# Side-chain changes in a minibinder designed against cindoxin

An isoleucine flanked by glutamates marked the binding site on cindoxin, a protein from Alphaproteobacteria. It lay on a helix, beside loops carrying threonine, methionine, tyrosine and leucine side chains. All structures and binding effects described here were computed, and none was measured.

Target sequence: MAKHVTILVGTMTGTAEIVAEEIKAMLDAETAIGSEIHPMDSLDAGILAAGGDFLIVTSTYGQGDVPDNARGFFEDVARTRPDLEQVRFAVAGLGDSTYQDTFNHAGEKFEVLLTGLGATRVAGRLKHDASGDTLAEDAAVEWARDAVASFEEARAEAA

Starting binder, 65 residues: QPVTPRDLEILRQAREAYDYMVENGGDVEEFRRIIEYFLSQTDNPRVRRQLLRMMDRFEERARRQ

Structure prediction before any mutation:
Amino acid sequence: MAKHVTILVGTMTGTAEIVAEEIKAMLDAETAIGSEIHPMDSLDAGILAAGGDFLIVTSTYGQGDVPDNARGFFEDVARTRPDLEQVRFAVAGLGDSTYQDTFNHAGEKFEVLLTGLGATRVAGRLKHDASGDTLAEDAAVEWARDAVASFEEARAEAA
Amino acid sequence: QPVTPRDLEILRQAREAYDYMVENGGDVEEFRRIIEYFLSQTDNPRVRRQLLRMMDRFEERARRQ
């Protein structure tokens, strides 16, 4: 009934939290779409099992790993393998290309996992590069506008 | 409020320091001094917000240890 997007956050240094906050501010100011931000620290696969529209905002840590606060959630989804047919999602990946071998791998890992369980990716992954000339939150807000329009298109087609 | 190349470099250096301190068991007071140094180098409120968020995240992590 009410349009809603759930924003899941994986972060080491908090940049992904700020990104999620700016996306929510944009949705509140520019749309009728409600949103909730959930850090991944305390989540399990249950948040996905109910279905719905999700934005995954995540950084990459170390050798291409998911952030510390996301590991438990990622592993729980991978282990329990819920049916995600009712999930639509898009990923905003935050990274630094000075680590070229592993750039944006955490975002890719989430895409592979969720689509492998039946979720529909509705937009291309944002691959933000901290070594570039933009703030992550500015790039992510622009990307999110297109991503939420894609949720609407996907929902209309399924109806 | 445009972000300058120097501001972006400050953020990159702060994130590198964060990761280094996490991997090497750095203490909260050492990281606070590093963040205070970076805060003295910029007046951009959006950059300062990220620096302060890094400090909050480091403190939270340290309490869990």
């Amino acid at each position: 009934m009410a349009k809603h997007v759930t924003i899941l956050v994986g972060t080491m240094t908090g940049t992904a939290e700020i990104v999620a906050e700016e996306i929510k501010a944009m949705l509140d100011a520019e749309t009728a779409i409600g949103s909730e931000i959930h850090p991944m620290d305390s989540l399990d696969a249950g948040i996905l099992a109910a279905g719905g529209d999700f934005l995954i905002v995540t950084s990459t840590y170390g050798q291409g790993d998911v952030p510390d606060n996301a590991r438990g959630f990622f592993e729980d989804v991978a282990r329990t393998r819920p049916d995600l047919e009712q999930v639509r999602f898009a990923v905003a990946g935050l990274g630094d290309s000075t680590y070229q071998d592993t750039f944006n791998h955490a975002g890719e890992k989430f895409e592979v996992l969720l689509t492998g369980l039946g979720a529909t990716r509705v937009a291309g992954r944002l691959k933000h590069d901290a070594s570039g000339d933009t703030l992550a939150e500015d790039a992510a807000v622009e990307w999110a506008r297109d991503a939420v329009a894609s949720f609407e298109e996907a929902r209309a087609e399924a109806a | 409020q445009p972000v300058t190349p120097r501001d972006l470099e400050i953020l990159r250096q702060a994130r590198e320091a964060y990761d280094y301190m996490v991997e090497n068991g750095g203490d909260v007071e050492e990281f606070r001094r590093i963040i205070e140094y970076f805060l003295s180098q910029t007046d951009n409120p959006r950059v300062r917000r990220q620096l302060l968020r890094m400090m909050d995240r480091f403190e939270e992590r340290a309490r869990r240890q």

In the starting model, binder helix 3 crossed target Ile18 and paired arginines with the surrounding Glu17, Glu21 and Glu22. Binder helix 1 faced the target loops bearing Met12, Tyr61 and Leu135. Each variant carried one or more binder mutations and was compared with the parent sequence, meaning the best design at that point.

(1) The mutation p.Arg53Met replaced a helix 3 arginine that lay against target Gly14 and Ile18 and formed salt bridges with Glu17 and Glu21. It was predicted to diminish binding. Methionine kept the packing but made neither salt bridge, suggesting that a nonpolar chain supplied only part of what this acidic patch favored.

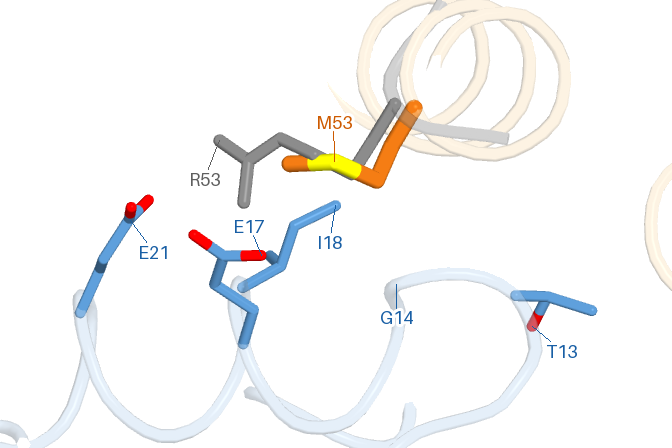
Binder p.Arg53Met near target Glu17, Ile18 and Glu21, with the old side chain gray, the new one orange and target residues blue. These views use one predicted model apiece and draw its polar contacts as dashes; the text goes by what most predictions agree on, which may be fewer bonds.

(2) This variant combined p.Arg53Tyr, at the same glutamate-facing position, with p.Arg57Asn one turn along. Binder Arg57 had hydrogen-bonded to the target Thr11 backbone, touched Thr13 and Gly14, and paired with Glu17. The result was a predicted loss. Tyrosine hydrogen-bonded to target Glu21 and asparagine to Glu17, but these neutral contacts apparently did not make up for the salt bridges.

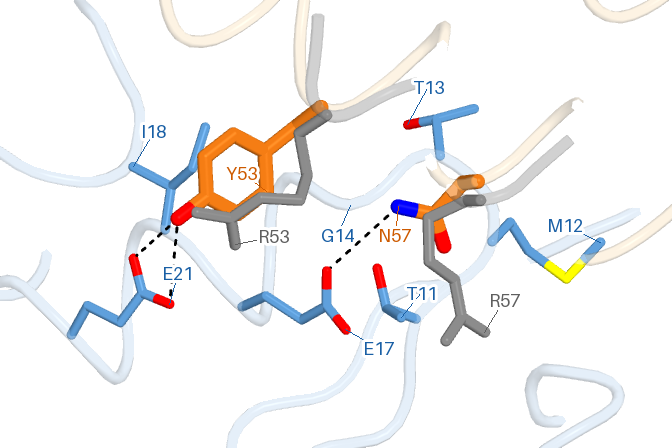
Binder p.Arg53Tyr and p.Arg57Asn with target Thr13, Glu17 and Glu21.

(3) The same arginines, both partners of target Glu17, were replaced through p.Arg53Phe and p.Arg57Asn. A large predicted loss followed, and the binder could not be placed reliably. Only the tyrosine hydroxyl distinguished this variant from the preceding one, so its bond to target Glu21 may have limited the damage there.

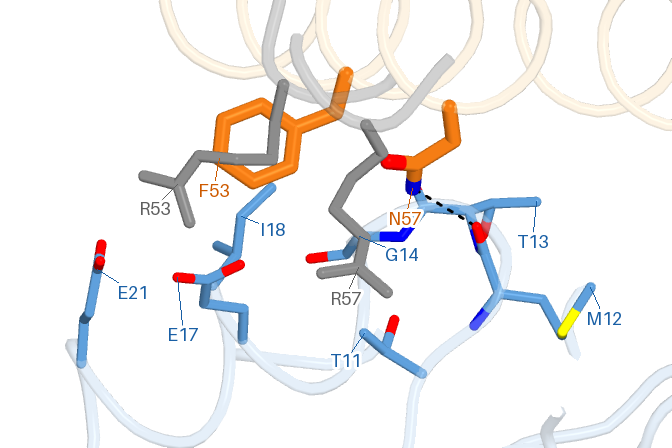
Binder p.Arg53Phe and p.Arg57Asn with target Glu17, Ile18 and Glu21.

(4) With p.Arg57Glu, the charge was reversed on a side chain that had paired with target Glu17. This was predicted to diminish binding sharply. The new glutamate still touched target Thr13 but sat close to Glu17, making repulsion between the carboxylates a likely cause.

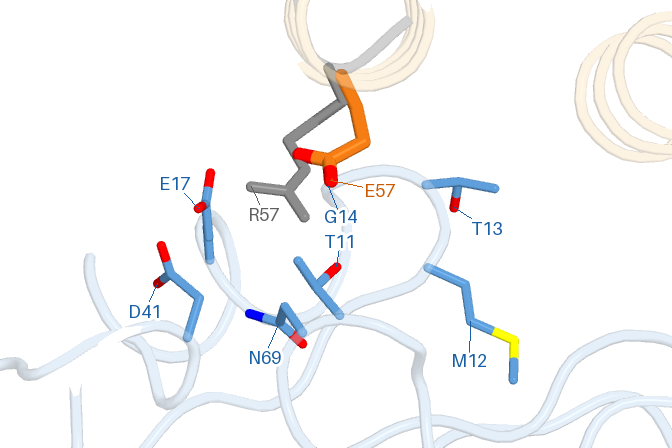
Binder p.Arg57Glu beside target Thr13 and Glu17.

(5) The mutation p.Arg12Ile, at a helix 1 residue resting on target Ala130 and Ser131, accompanied p.Arg53Tyr opposite target Glu17 and Glu21. The predicted loss was large. No dependable model of the complex emerged, so contacts could not show how either mutation contributed.

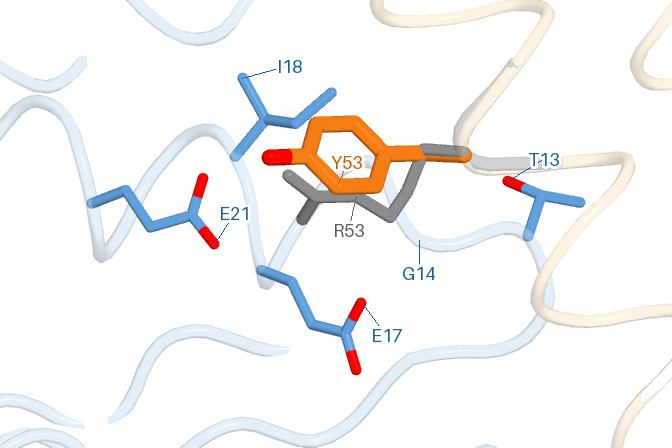
Binder p.Arg53Tyr, overlaid on the parent's pose, near target Glu17, Ile18 and Glu21.

(6) Here p.Val3Ile enlarged a loop residue touching target Leu135, while p.Arg12Glu changed the neighbor of target Ala130 and Ser131. Together they were predicted to diminish binding greatly, and the binder's position was uncertain. An added negative charge may have suited the acidic target poorly, although neither mutation was tested alone.

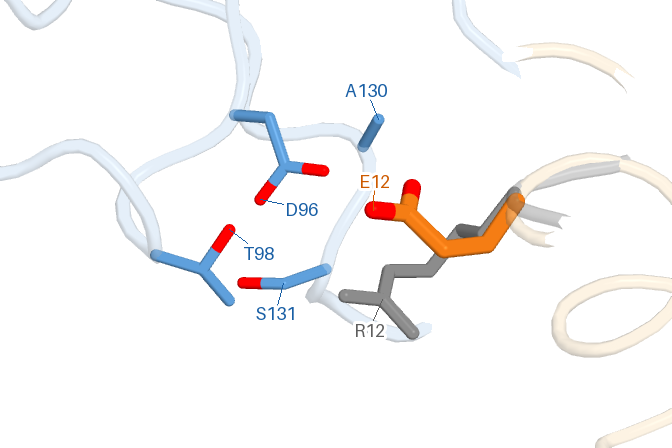
Binder p.Arg12Glu, overlaid on the parent's pose, near target Asp96, Ala130 and Ser131.

(7) This variant carried p.Tyr18Leu and p.Arg49Tyr. Binder Tyr18, on helix 1, had touched target Met12 and Thr13 and bonded to the Met12 backbone. Binder Arg49, on helix 3, had lain over target Ile18 and paired with Glu21 and Glu22. A large predicted loss resulted. Leucine retained only the Thr13 contact, while tyrosine touched Ile18 and hydrogen-bonded to Glu21. The missing salt bridges were a plausible but unisolated cause.

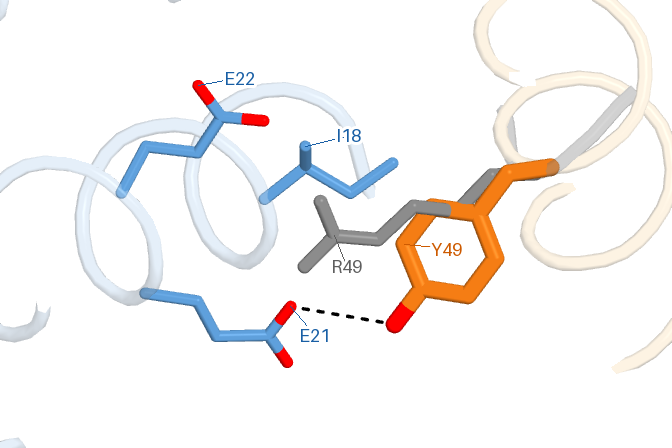
Binder p.Arg49Tyr with target Ile18, Glu21 and Glu22.

(8) In helix 1, p.Arg12Tyr altered the contact with target Ala130 and Ser131, and p.Glu16Pro replaced a residue that grazed target Tyr99. The pair was predicted to diminish binding. The new tyrosine hydrogen-bonded to target Asp96, proline made no lasting contact, and binder Arg46 no longer rested on target Leu135. Proline, which lacks a backbone amide hydrogen, may have unsettled the helix.

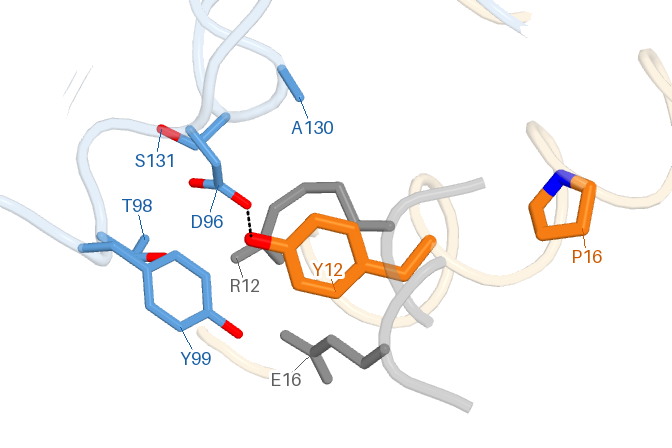
Binder p.Arg12Tyr and p.Glu16Pro with target Asp96, Tyr99 and Ala130.

(9) The mutation p.Tyr18Ser shortened the side chain that met target Met12 and Thr13. It gave a predicted gain and entered the parent sequence. Serine only brushed Thr13, which did not explain the result. Elsewhere, binder Arg12 gained a hydrogen bond to target Thr98 and binder Arg61 one to the target Met12 backbone, while binder Arg57 lost its bond to target Thr11. The smaller residue perhaps let the interface settle differently.

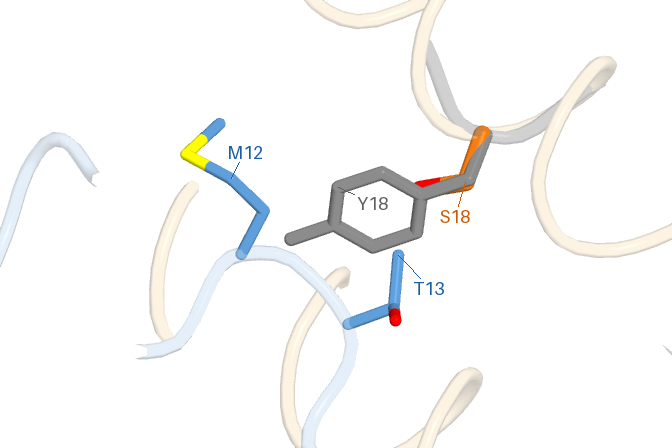
Binder p.Tyr18Ser beside target Met12 and Thr13.

(10) Helix 3 received p.Arg57Thr and p.Arg61Met. The first arginine had touched target Thr13 and paired with Glu17, and the second had engaged target Asp68 and the Met12 backbone. The predicted loss was large. Threonine kept only the Thr13 contact, methionine found no stable partner, and some helix 1 contacts disappeared. Removing both charges probably loosened this end of the helix.

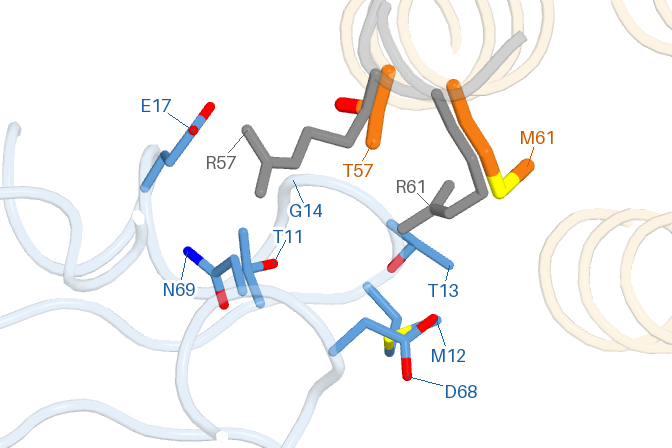
Binder p.Arg57Thr and p.Arg61Met with target Met12, Glu17 and Asp68.

(11) The mutation p.Leu8Glu replaced a helix 1 contact with target Asp133 and Leu135, and p.Arg12Leu removed an arginine then engaging target Asp96, Thr98, Ala130 and Ser131. They were predicted to diminish binding severely. No reliable arrangement was obtained, though adding an acid near one aspartate while removing a salt bridge to another was plausibly unfavorable.

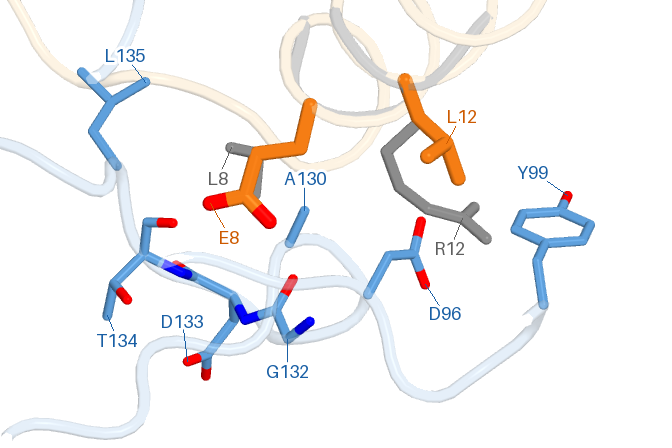
Binder p.Leu8Glu and p.Arg12Leu, overlaid on the parent's pose, near target Asp96, Asp133 and Leu135.

(12) In p.Met54Ser, a helix 3 methionine resting on target Thr13 was exchanged. Predicted binding was essentially unchanged, and the parent sequence was kept. The serine backbone hydrogen-bonded to that of Thr13, while binder Arg12 lost contact with target Asp96, Thr98 and Ala130. These changes may have offset each other, or mattered little.

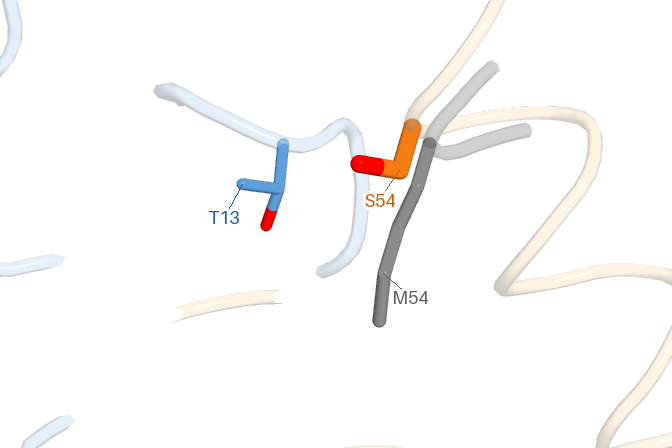
Binder p.Met54Ser beside target Thr13.

(13) Made alone, p.Arg53Phe replaced the arginine spanning target Glu17 and Glu21. It produced a large predicted loss. The ring lay against target Gly14, Glu17 and Ile18, but both salt bridges vanished, as did that between binder Arg57 and Glu17. Covering a carboxylate without offering a polar partner was probably costly.

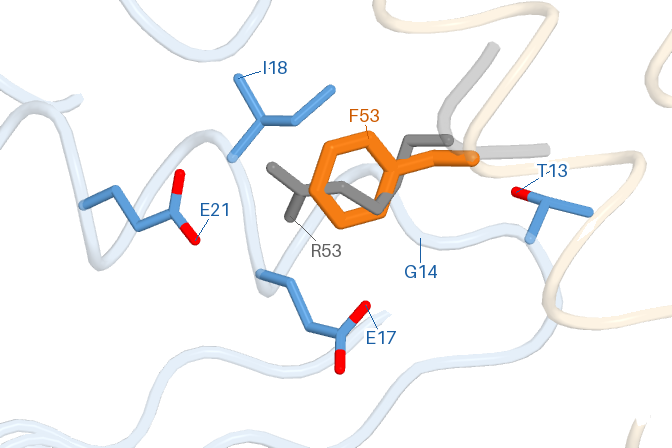
Binder p.Arg53Phe with target Gly14, Glu17, Ile18 and Glu21.

(14) The adjacent mutations p.Ser18Phe and p.Asp19Tyr changed a serine that skimmed target Thr13 and an aspartate that touched target Tyr61. They were predicted to boost binding, and both were carried forward. Each ring contacted target Met12 and Thr13, and the tyrosine also met Tyr61. Broader packing likely outweighed the contacts that binder Arg12 lost, although the rings' separate contributions were unknown.

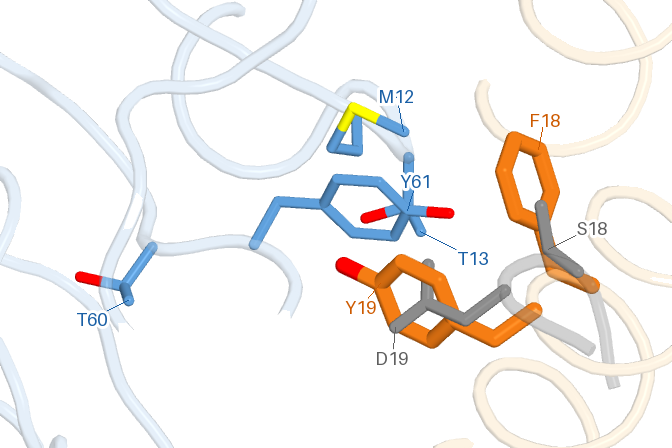
Binder p.Ser18Phe and p.Asp19Tyr with target Met12, Thr13 and Tyr61.

(15) This variant joined p.Glu23Asp, at a helix 1 residue hydrogen-bonded to target Tyr61, with p.Arg53Ile, at the partner of target Glu17 and Glu21. A predicted loss ensued. Aspartate preserved the hydrogen bond and isoleucine still touched target Gly14 and Ile18, leaving the absent salt bridges as the likeliest explanation.

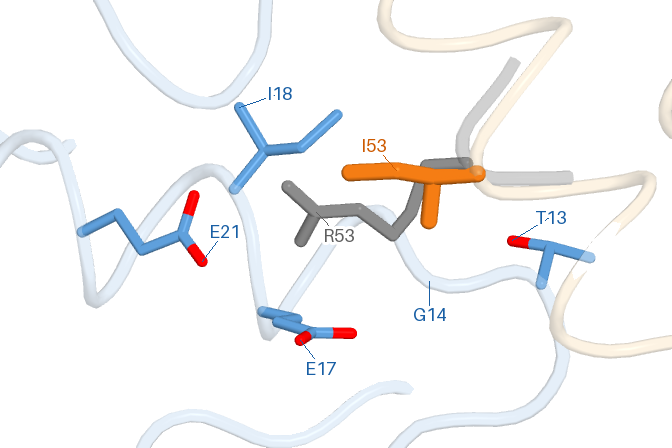
Binder p.Arg53Ile with target Glu17, Ile18 and Glu21.

(16) The mutation p.Asp56Arg changed a helix 3 residue with no persistent target contact, and p.Arg57Asn replaced the arginine against target Thr13, Gly14 and Glu17. Predicted binding stayed about level, and neither was retained. The new arginine found no regular partner, whereas asparagine touched target Thr13 and bonded to the Met12 backbone, possibly compensating for the lost salt bridge.

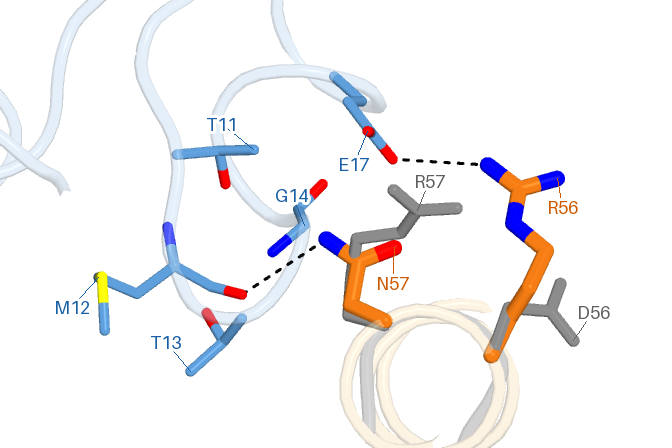
Binder p.Asp56Arg and p.Arg57Asn with target Met12, Thr13 and Glu17.

(17) Next, p.Phe18Gln replaced a ring on target Met12 and Thr13, and p.Arg53Val the arginine paired with target Glu17 and Glu21. The variant was predicted to diminish binding greatly. Glutamine bonded to the Met12 backbone, but both it and binder Tyr19 lacked the former packing against that residue. Valine kept only target Gly14 and Ile18. Reduced packing and lost charge pairing may both have contributed.

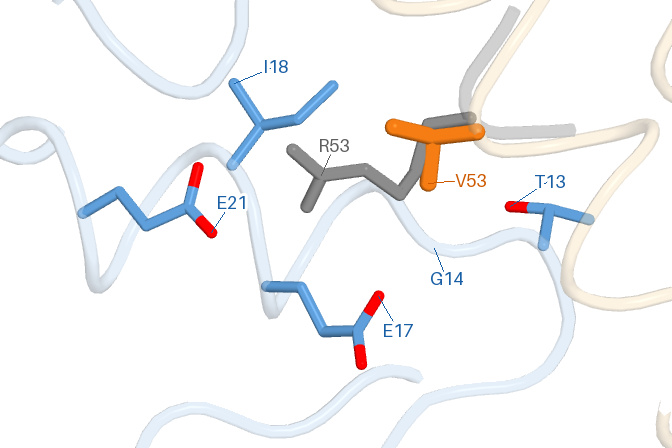
Binder p.Arg53Val with target Gly14, Glu17, Ile18 and Glu21.

(18) The mutation p.Arg12Lys, at a residue by then only skirting target Ala130, Ser131 and Gly132, was combined with p.Arg57Asn, at a salt bridge to target Glu17. No appreciable change was predicted, so the parent sequence stood. Lysine hydrogen-bonded to target Thr98 and asparagine to Glu17, apparently adequate substitutes for the earlier contacts.

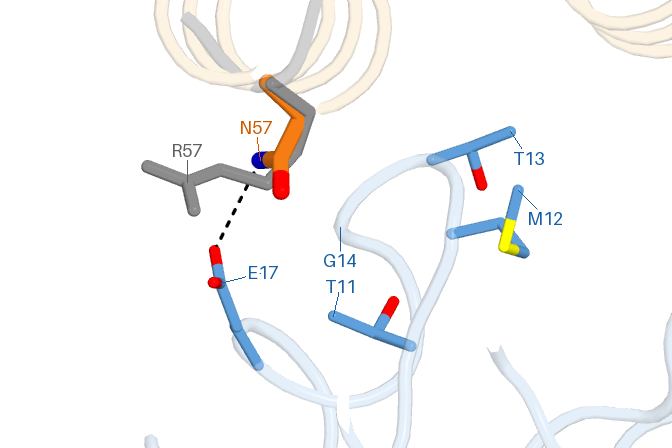
Binder p.Arg57Asn near target Thr13, Gly14 and Glu17.

(19) The mutation p.Leu8Phe, at a leucine then touching only target Asp133, accompanied p.Arg57Asn, at the arginine contacting target Thr13, Gly14 and Glu17. The outcome was a predicted gain, and both were kept. Phenylalanine spread across target Asp133, Thr134 and Leu135, while asparagine touched Thr13 and hydrogen-bonded to Glu17. Variants 16 and 18 suggested that asparagine was roughly neutral and the wider packing useful, but neither mutation was isolated.

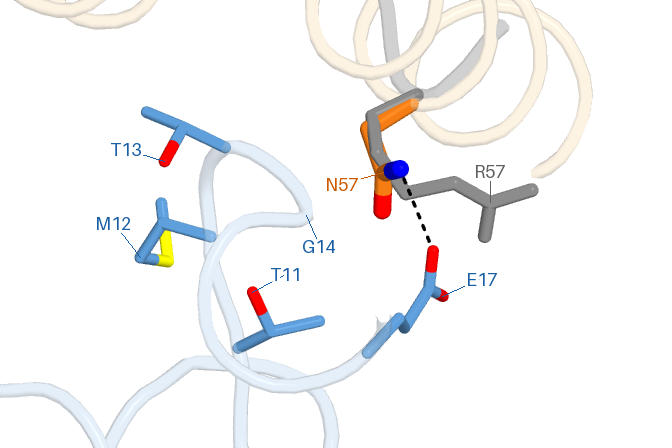
Binder p.Arg57Asn beside target Met12, Thr13 and Glu17.

Variant 19 was the best design overall, with a large predicted gain over the start and a confidently modelled interface. It differed from the starting binder by p.Leu8Phe, p.Tyr18Phe, p.Asp19Tyr and p.Arg57Asn.

Final binder: QPVTPRDFEILRQAREAFYYMVENGGDVEEFRRIIEYFLSQTDNPRVRRQLLRMMDNFEERARRQ

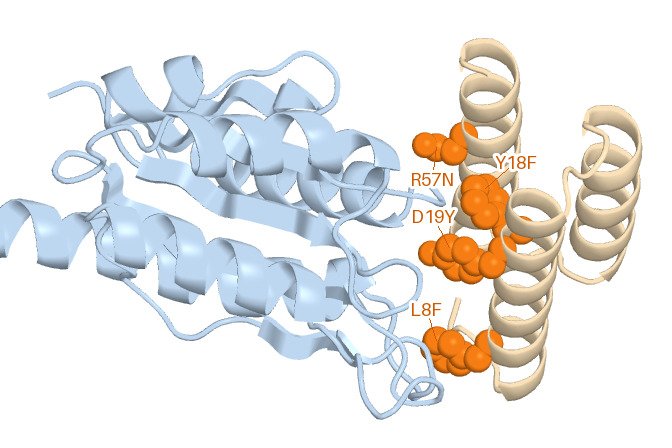
The final complex, with the target pale blue, the binder pale orange and side chains differing from the start as orange spheres.

Overall, the predictions favored long, positively charged side chains facing the target's acidic helix. Binder Arg53 was the clearest case: it lay over target Ile18 while pairing with Glu17 and Glu21, and every variant replacing it showed a predicted loss. Binder Arg49 paired with target Glu21 and Glu22, binder Arg46 with target Asp138, and binder Arg61 with target Asp68, although none was tested alone. Binder position 57 accepted arginine or, alongside certain other mutations, a hydrogen-bonding asparagine, and position 54 tolerated serine.

Against the target loops, the predictions favored aromatic residues, at binder position 8 for target Asp133 to Leu135, and at binder positions 18 and 19 together for target Met12, Thr13 and Tyr61. Bulk alone was not the rule at position 18, where serine had outperformed tyrosine. The predictions disfavored an acid beside target Glu17, uncharged residues at binder position 53 and the joint removal of binder Arg57 and Arg61. Less certainly, since these came in paired mutations, they also disfavored acids at binder positions 8 and 12 and proline within helix 1.